The starting design is a 94-residue helical minibinder against a nucleotidyltransferase domain-containing protein from Ideonella.

Target sequence: MPRRPTGRTWSSRSRSRRWMPARAPPEAMDPTELRALVEGLRQTHGAHTALLYGSLADGSAGPESDIDLALFAPIAQVRRDARWHQGRALDVFVHPETVLAEPSAEQLYLRGAQVLAQRGDEATRFLAQLEALHAKGPQPLAPDEAQALRVWVAKMLQRLRRGDAEGDYRRHWLLMMALEDYFALRTLWYPGPKKALAWMAREAPDHHVLCAAALRPGASDEAIAAWMATVIEDASATPIRPADPA

Starting design: SEEEKILAELKKRMEELKPKVTSQELKNKYALLELKIAKLQSMVAELLSMADDMDFEGERAEIDIMILKREIDDFIKEVEKFAAKVKAEQERRN

The predicted pose of the binder on its target:
Amino acid sequence: MPRRPTGRTWSSRSRSRRWMPARAPPEAMDPTELRALVEGLRQTHGAHTALLYGSLADGSAGPESDIDLALFAPIAQVRRDARWHQGRALDVFVHPETVLAEPSAEQLYLRGAQVLAQRGDEATRFLAQLEALHAKGPQPLAPDEAQALRVWVAKMLQRLRRGDAEGDYRRHWLLMMALEDYFALRTLWYPGPKKALAWMAREAPDHHVLCAAALRPGASDEAIAAWMATVIEDASATPIRPADPA
Amino acid sequence: SEEEKILAELKKRMEELKPKVTSQELKNKYALLELKIAKLQSMVAELLSMADDMDFEGERAEIDIMILKREIDDFIKEVEKFAAKVKAEQERRN
């Protein structure tokens, strides 16, 4: 999860930074401009490899979306270079090049990144290794750990009460934890809420329908219970025909 | 609290392990587990300030600590196995 280094709110002054857009797509950055920016950053940081990730890489970018870059250089410690670039936040992390040789779960957020520059095929192999790590899945919960989570969810369902603030607080807390639990109990990497919901919409649409219904304002107790039952369901049960998981 | 004591012990075990965490892969995993300890310490501190009627978060914290303890136990085994490989390789050189 990238962090912004500034403490400023960015209220009314944003309009003074708006430039006249060219004929390029309004959500995308001009490829020539991106190339020049990245080349300058590579020179500044001594980086041989650069990856674009986040919304600009996955096609979900808007006009003011962040520019998220991962650079790789022969350095000992990660550096962060955060600034503004023409109305977009620019967030650059420069990593030790040794990370390219031995990726871990910590780098799974870089899956699907666009390679903007690389030494040899190091970034291409790194991204392939991330796909293999993702496909392997996380370390599974031990059986007693999984059972403890399932029991906790079931107990929380019994404690939910509509009509007071304490019940509403516990409901929100349970819903927030359950999305991560859904993935942990299925031995799937949890990619954060945005990507988790998108993955479910694509790969497990029957589960996504239940999750979405439970998350809506004013969701009934039955909708919440149906979603929680899905969260804790043994994967071998098939009363619904879910789509194949990834 | 018992949760605070367990987390402090896990942090101590991680500190004692640190000199053996020598590969970049092990260092990355070490950093992730340190973040998990810190996150749970913050959660437990918050829960200790709450009224008794918020006990369900405490039960979840107990489960999360149990999982973290097992993850750290497994990591210690992984680090010790790596250290044994390094020692064996040094002995083969002379």

All structures and outcomes here come from prediction, and none is measured in an experiment.

Binder helix 3 makes most of the contacts. Its F56, R60, I63 and I67 lie along a largely nonpolar target surface that includes L141, L149, W152 and W173, while its E59, R60 and R70 form salt bridges. Binder helix 2 reaches the target around T98, E102 and S104.

## Mutant 1: R60I

R60I makes predicted binding much weaker. The binder's arginine lies against target L149, W152, W173 and M177 and forms a salt bridge with D181. With isoleucine, the binder cannot be placed reliably. A short, branched side chain probably cannot replace both the long packing surface and the terminal charge.

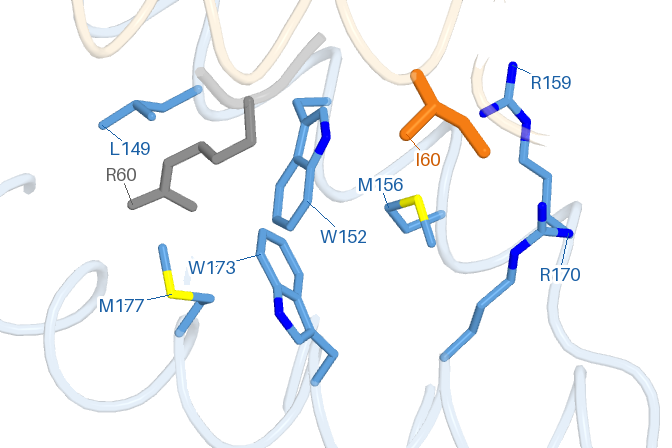
R60I overlaid on the earlier pose near target W152, W173 and M177, with the old side chain gray, the new one orange and target residues blue. Here and below, any dashes link polar atoms that lie close in one sampled model; the description keeps to bonds found in a majority of the models.

## Mutant 2: F56Q, E59T

With F56Q and E59T, computed binding goes down. Binder Q56 keeps the backbone hydrogen bond to target W152 and the contact with M156, but loses the ring's contacts with R170 and W173 and touches R159 instead. Binder T59 rests against W152, giving up the salt bridge to K155. Either loss could be responsible.

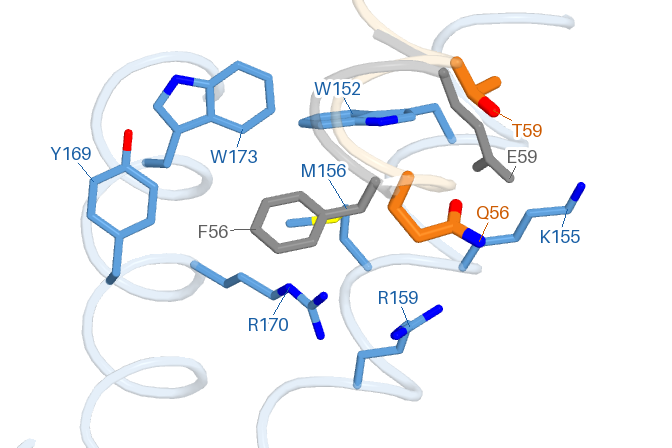
F56Q and E59T with target W152, K155, M156, R159 and W173.

## Mutant 3: R70L

R70L is expected to reduce affinity sharply. The binder's arginine hydrogen-bonds to target Q139 and pairs with E145. Leucine can do neither, and the mutant has no dependable pose, which suggests these polar contacts anchor this end of helix 3.

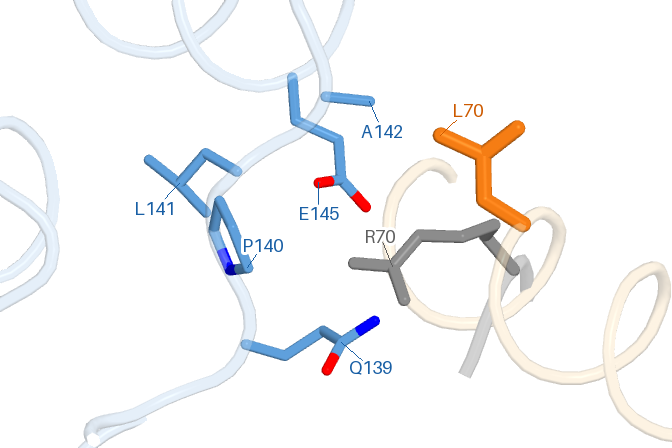
R70L with target Q139, P140 and E145.

## Mutant 4: F56E, R60H, M66A

The combination of F56E, R60H and M66A comes out far behind in the prediction, with no trustworthy pose. The binder loses the ring beside target M156 and W173, the arginine that reaches D181, and the methionine against E145. The change at 60 may suffice, given mutant 1, but the three effects cannot be separated.

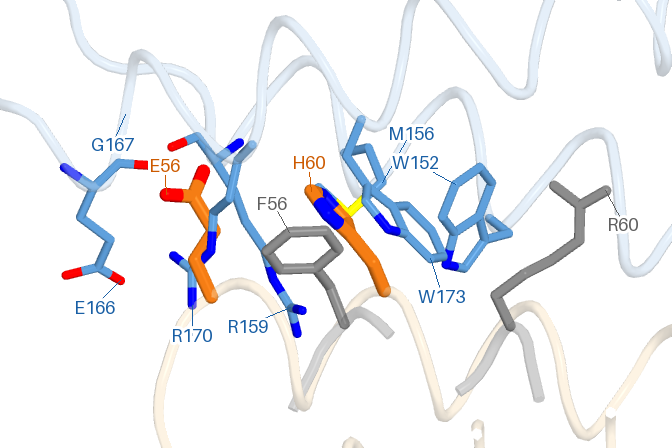
F56E and R60H overlaid on the earlier pose near target W152, M156, R170 and W173.

## Mutant 5: D74L

D74L makes the modelled interaction stronger. The binder's aspartate hydrogen-bonds to target Q139, whereas leucine only grazes it, and the pose shifts. Binder K29 now pairs with target E102, L32 meets T98 and E102, and E25 no longer sits near the like charge of E102. Contacts from binder M43 to target W173 and binder D53 to target R170 disappear. The gain probably comes from this repositioning, and the mutant becomes the working design.

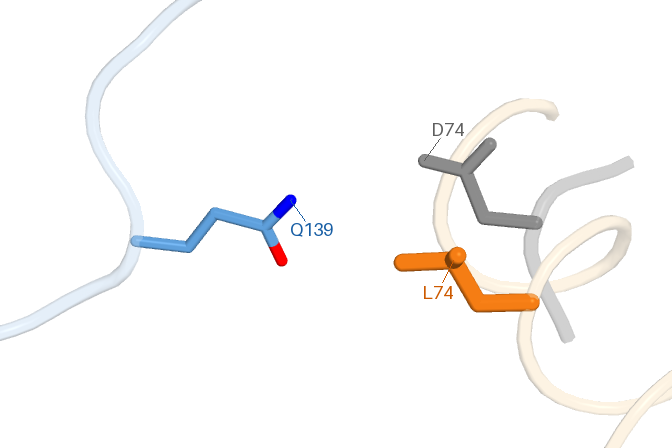
D74L beside target Q139.

## Mutant 6: L35R, S42D, E71Q

Together, L35R, S42D and E71Q are expected to enhance affinity. Binder L35 rests against target P96, while R35 lightly brushes A76, P96, T98 and V99. Binder positions 42 and 71 have no lasting target contact before or after. The contacts do not explain the gain, and all three mutations are carried forward.

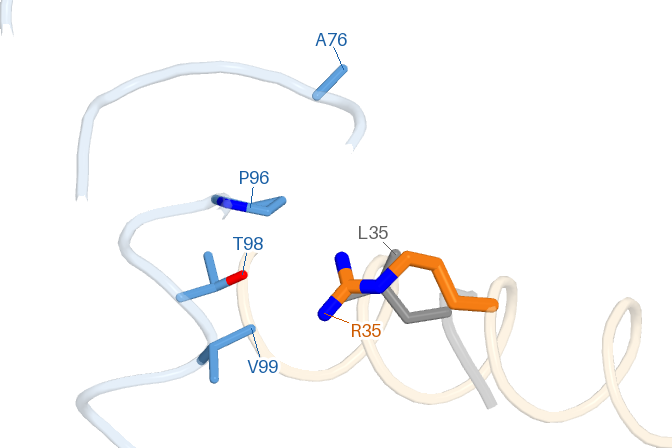
L35R with target A76, P96, T98 and V99.

## Mutant 7: K85E

Computed binding drops steeply with K85E, and the pose becomes uncertain. The binder's lysine has no steady target contact, so no lost interaction accounts for this. The charge reversal might disturb the binder's own helices or its overall electrostatics.

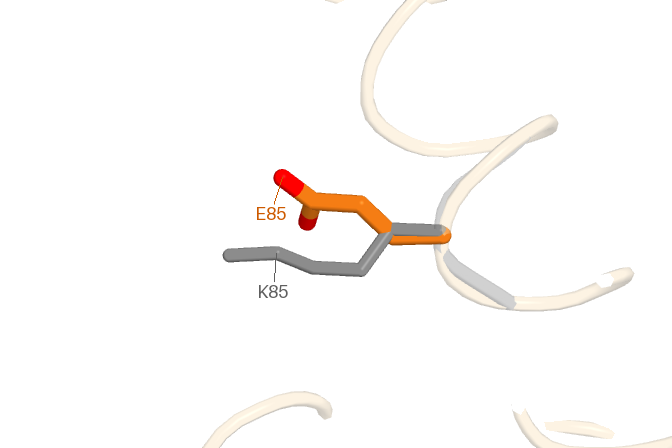
K85E overlaid on the earlier pose, with no target residue near enough to draw.

## Mutant 8: L32F

Predicted binding is much weaker with L32F. The binder's leucine fits against target T98 and E102, and with phenylalanine no reliable placement emerges. The larger, rigid ring may be too bulky for this spot.

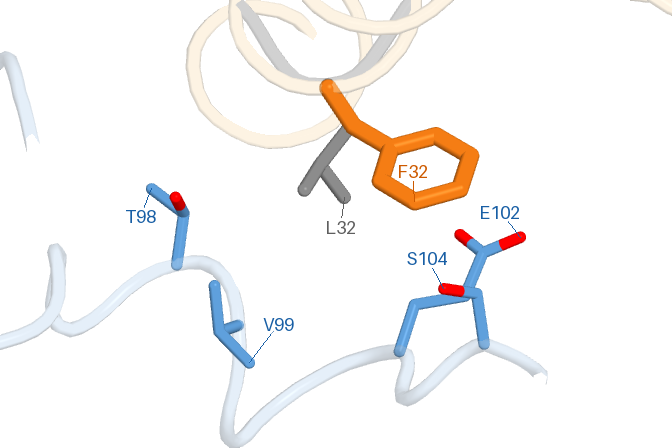
L32F overlaid on the earlier pose near target T98, V99, E102 and S104.

## Mutant 9: D64E, L68F, L74N

With D64E, L68F and L74N, the modelled interaction gets weaker. Binder N74 restores a hydrogen bond to target Q139, E64 gains a faint contact with M177, and position 68 stays off the target. Meanwhile, binder R60 loses contact with target L149. The longer glutamate, one helical turn away, might disturb that arginine, though no mutation is isolated here.

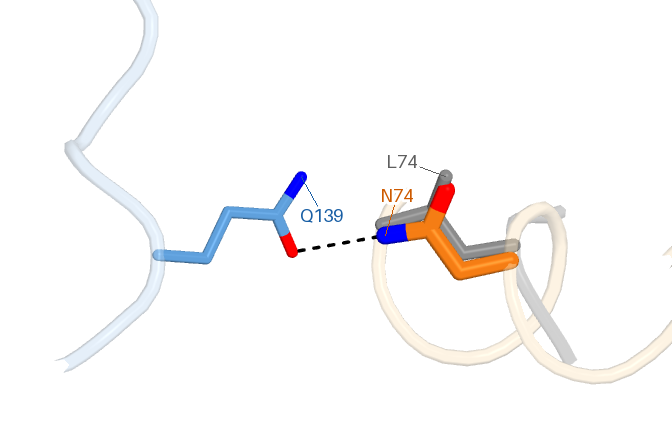
L74N beside target Q139.

## Mutant 10: I37Y, L74N

The pair I37Y and L74N comes out ahead in the prediction. Binder N74 again hydrogen-bonds to target Q139, without aspartate's charge, while position 37 makes no steady target contact as either residue. On binder helix 2, N28 moves from target T98 to A101, A31 meets T98, and R35 settles against V99. Binder E78 also ceases to sit near the like charge of target E102.

L74N appears in both this mutant and the previous one, so its hydrogen bond alone does not decide the outcome. Both mutations enter the working design.

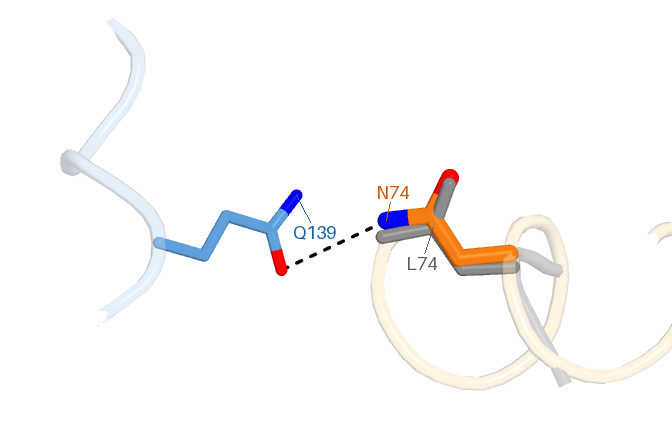
L74N with target Q139.

## Mutant 11: R13K, D55E, D64E

Computed binding falls a long way with R13K, D55E and D64E. In the working design, binder D55 forms a salt bridge with target R170, which glutamate fails to keep despite its equal charge. Binder position 64 loses a light touch on target L149, and R60 loses L149 too, as in mutant 9. Binder position 13 remains out of contact. Both acidic substitutions are plausible causes.

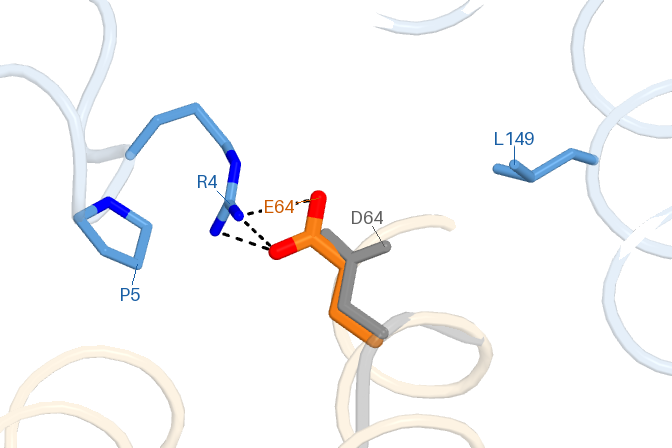
D64E with target R4, P5 and L149.

## Mutant 12: D55Q

D55Q alone is expected to reduce affinity greatly. The salt bridge to target R170 disappears, and the binder's glutamine finds no other steady partner. Since glutamate also loses this bridge, the loop probably needs both the charge and the short reach of aspartate.

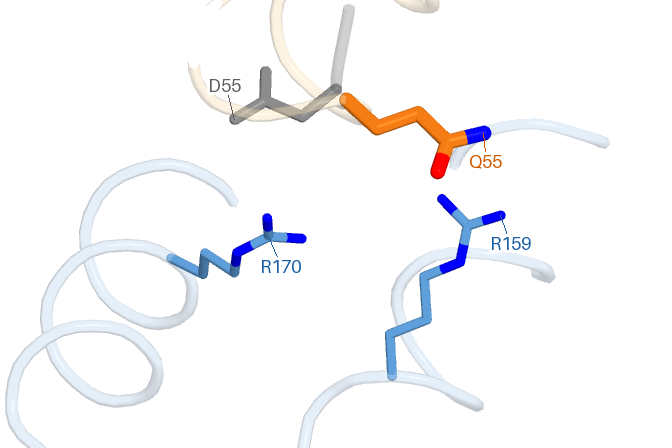
D55Q with target R159 and R170.

## Mutant 13: R35L, E59D

R35L with E59D makes the modelled interaction far weaker. In the working design, binder R35 lies against target V99 and hydrogen-bonds to the E102 backbone, and leucine trades both for contact with P96. Binder D59 keeps the salt bridge to target K155, but nearby F56 leaves M156 and W173 for Y169. Binder N28 also loses target A101, L32 gains T98, and E78 again approaches E102. Losing the arginine may loosen helix 2, or the shorter acid may pull helix 3 out of place.

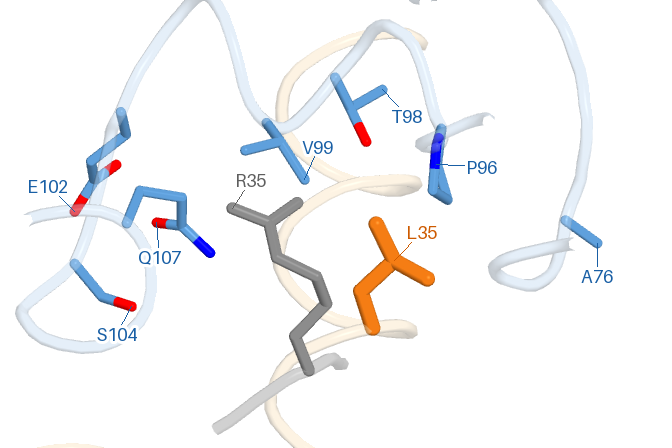
R35L with target P96, T98, V99 and E102.

## Mutant 14: D52E, L68F

Predicted binding is about the same with D52E and L68F. Neither binder position holds a target contact before or after, which fits the outcome. The working design stays as it is.

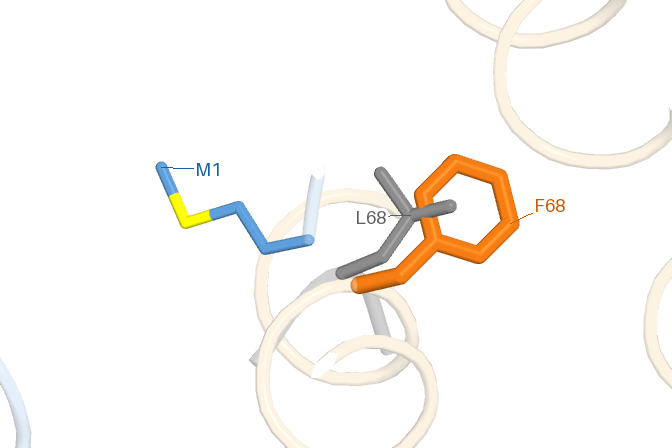
L68F with target M1.

## Mutant 15: L68F

L68F alone leaves computed binding essentially unchanged and is not kept. The new ring stays off the target, although binder F56 gains a contact with target Y169. This tolerance points toward D64E as the liability in mutant 9, though the background differs.

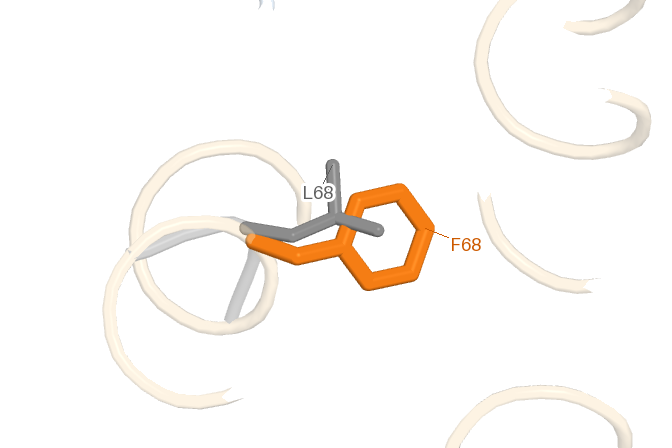
L68F, with no target residue near enough to draw.

## The final design

The best design overall is mutant 10, which differs from the start by L35R, I37Y, S42D, E71Q and D74N. Its predicted binding is much stronger than the start's, and its interface is modelled with confidence.

Final design: SEEEKILAELKKRMEELKPKVTSQELKNKYALLERKYAKLQDMVAELLSMADDMDFEGERAEIDIMILKRQIDNFIKEVEKFAAKVKAEQERRN

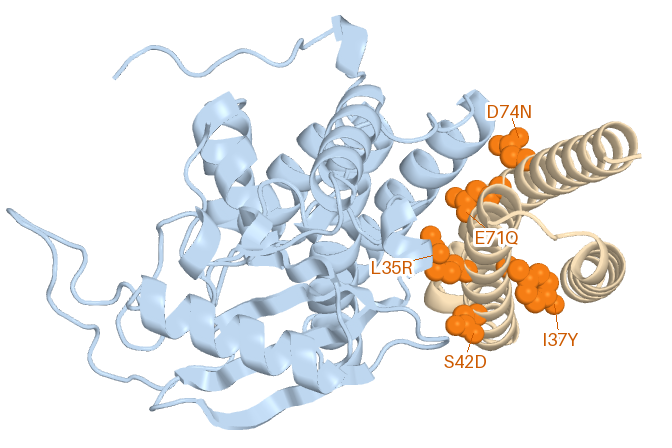
The whole final complex, with the target pale blue, the binder pale orange and side chains that differ from the start as orange spheres.

## What the target wants

The predictions favor a nonpolar strip on binder helix 3, edged with precisely placed charges. An aromatic residue at 56 and the long arginine at 60 cover target W152 and W173, and isoleucines at 63 and 67 extend the strip over L149 and L141. Binder D55, E59, R60 and R70 pair with target R170, K155, D181 and E145, respectively. Single mutations support the choices at 55, 60 and 70, while the evidence for 56 and 59 comes from combinations.

On binder helix 2, the modelled interface favors leucine at 32, arginine at 35 reaching the target's E102 backbone, and lysines at 29 and 39 facing target E102 and E106. Binder position 74, beside target Q139, appears to prefer an uncharged residue.

The predictions argue against shortening binder R60 or R70, replacing D55, putting a bulky ring at 32, or reversing the charge at 85. Glutamate at 64 is also suspect, while 52 and 68 tolerate the changes tried.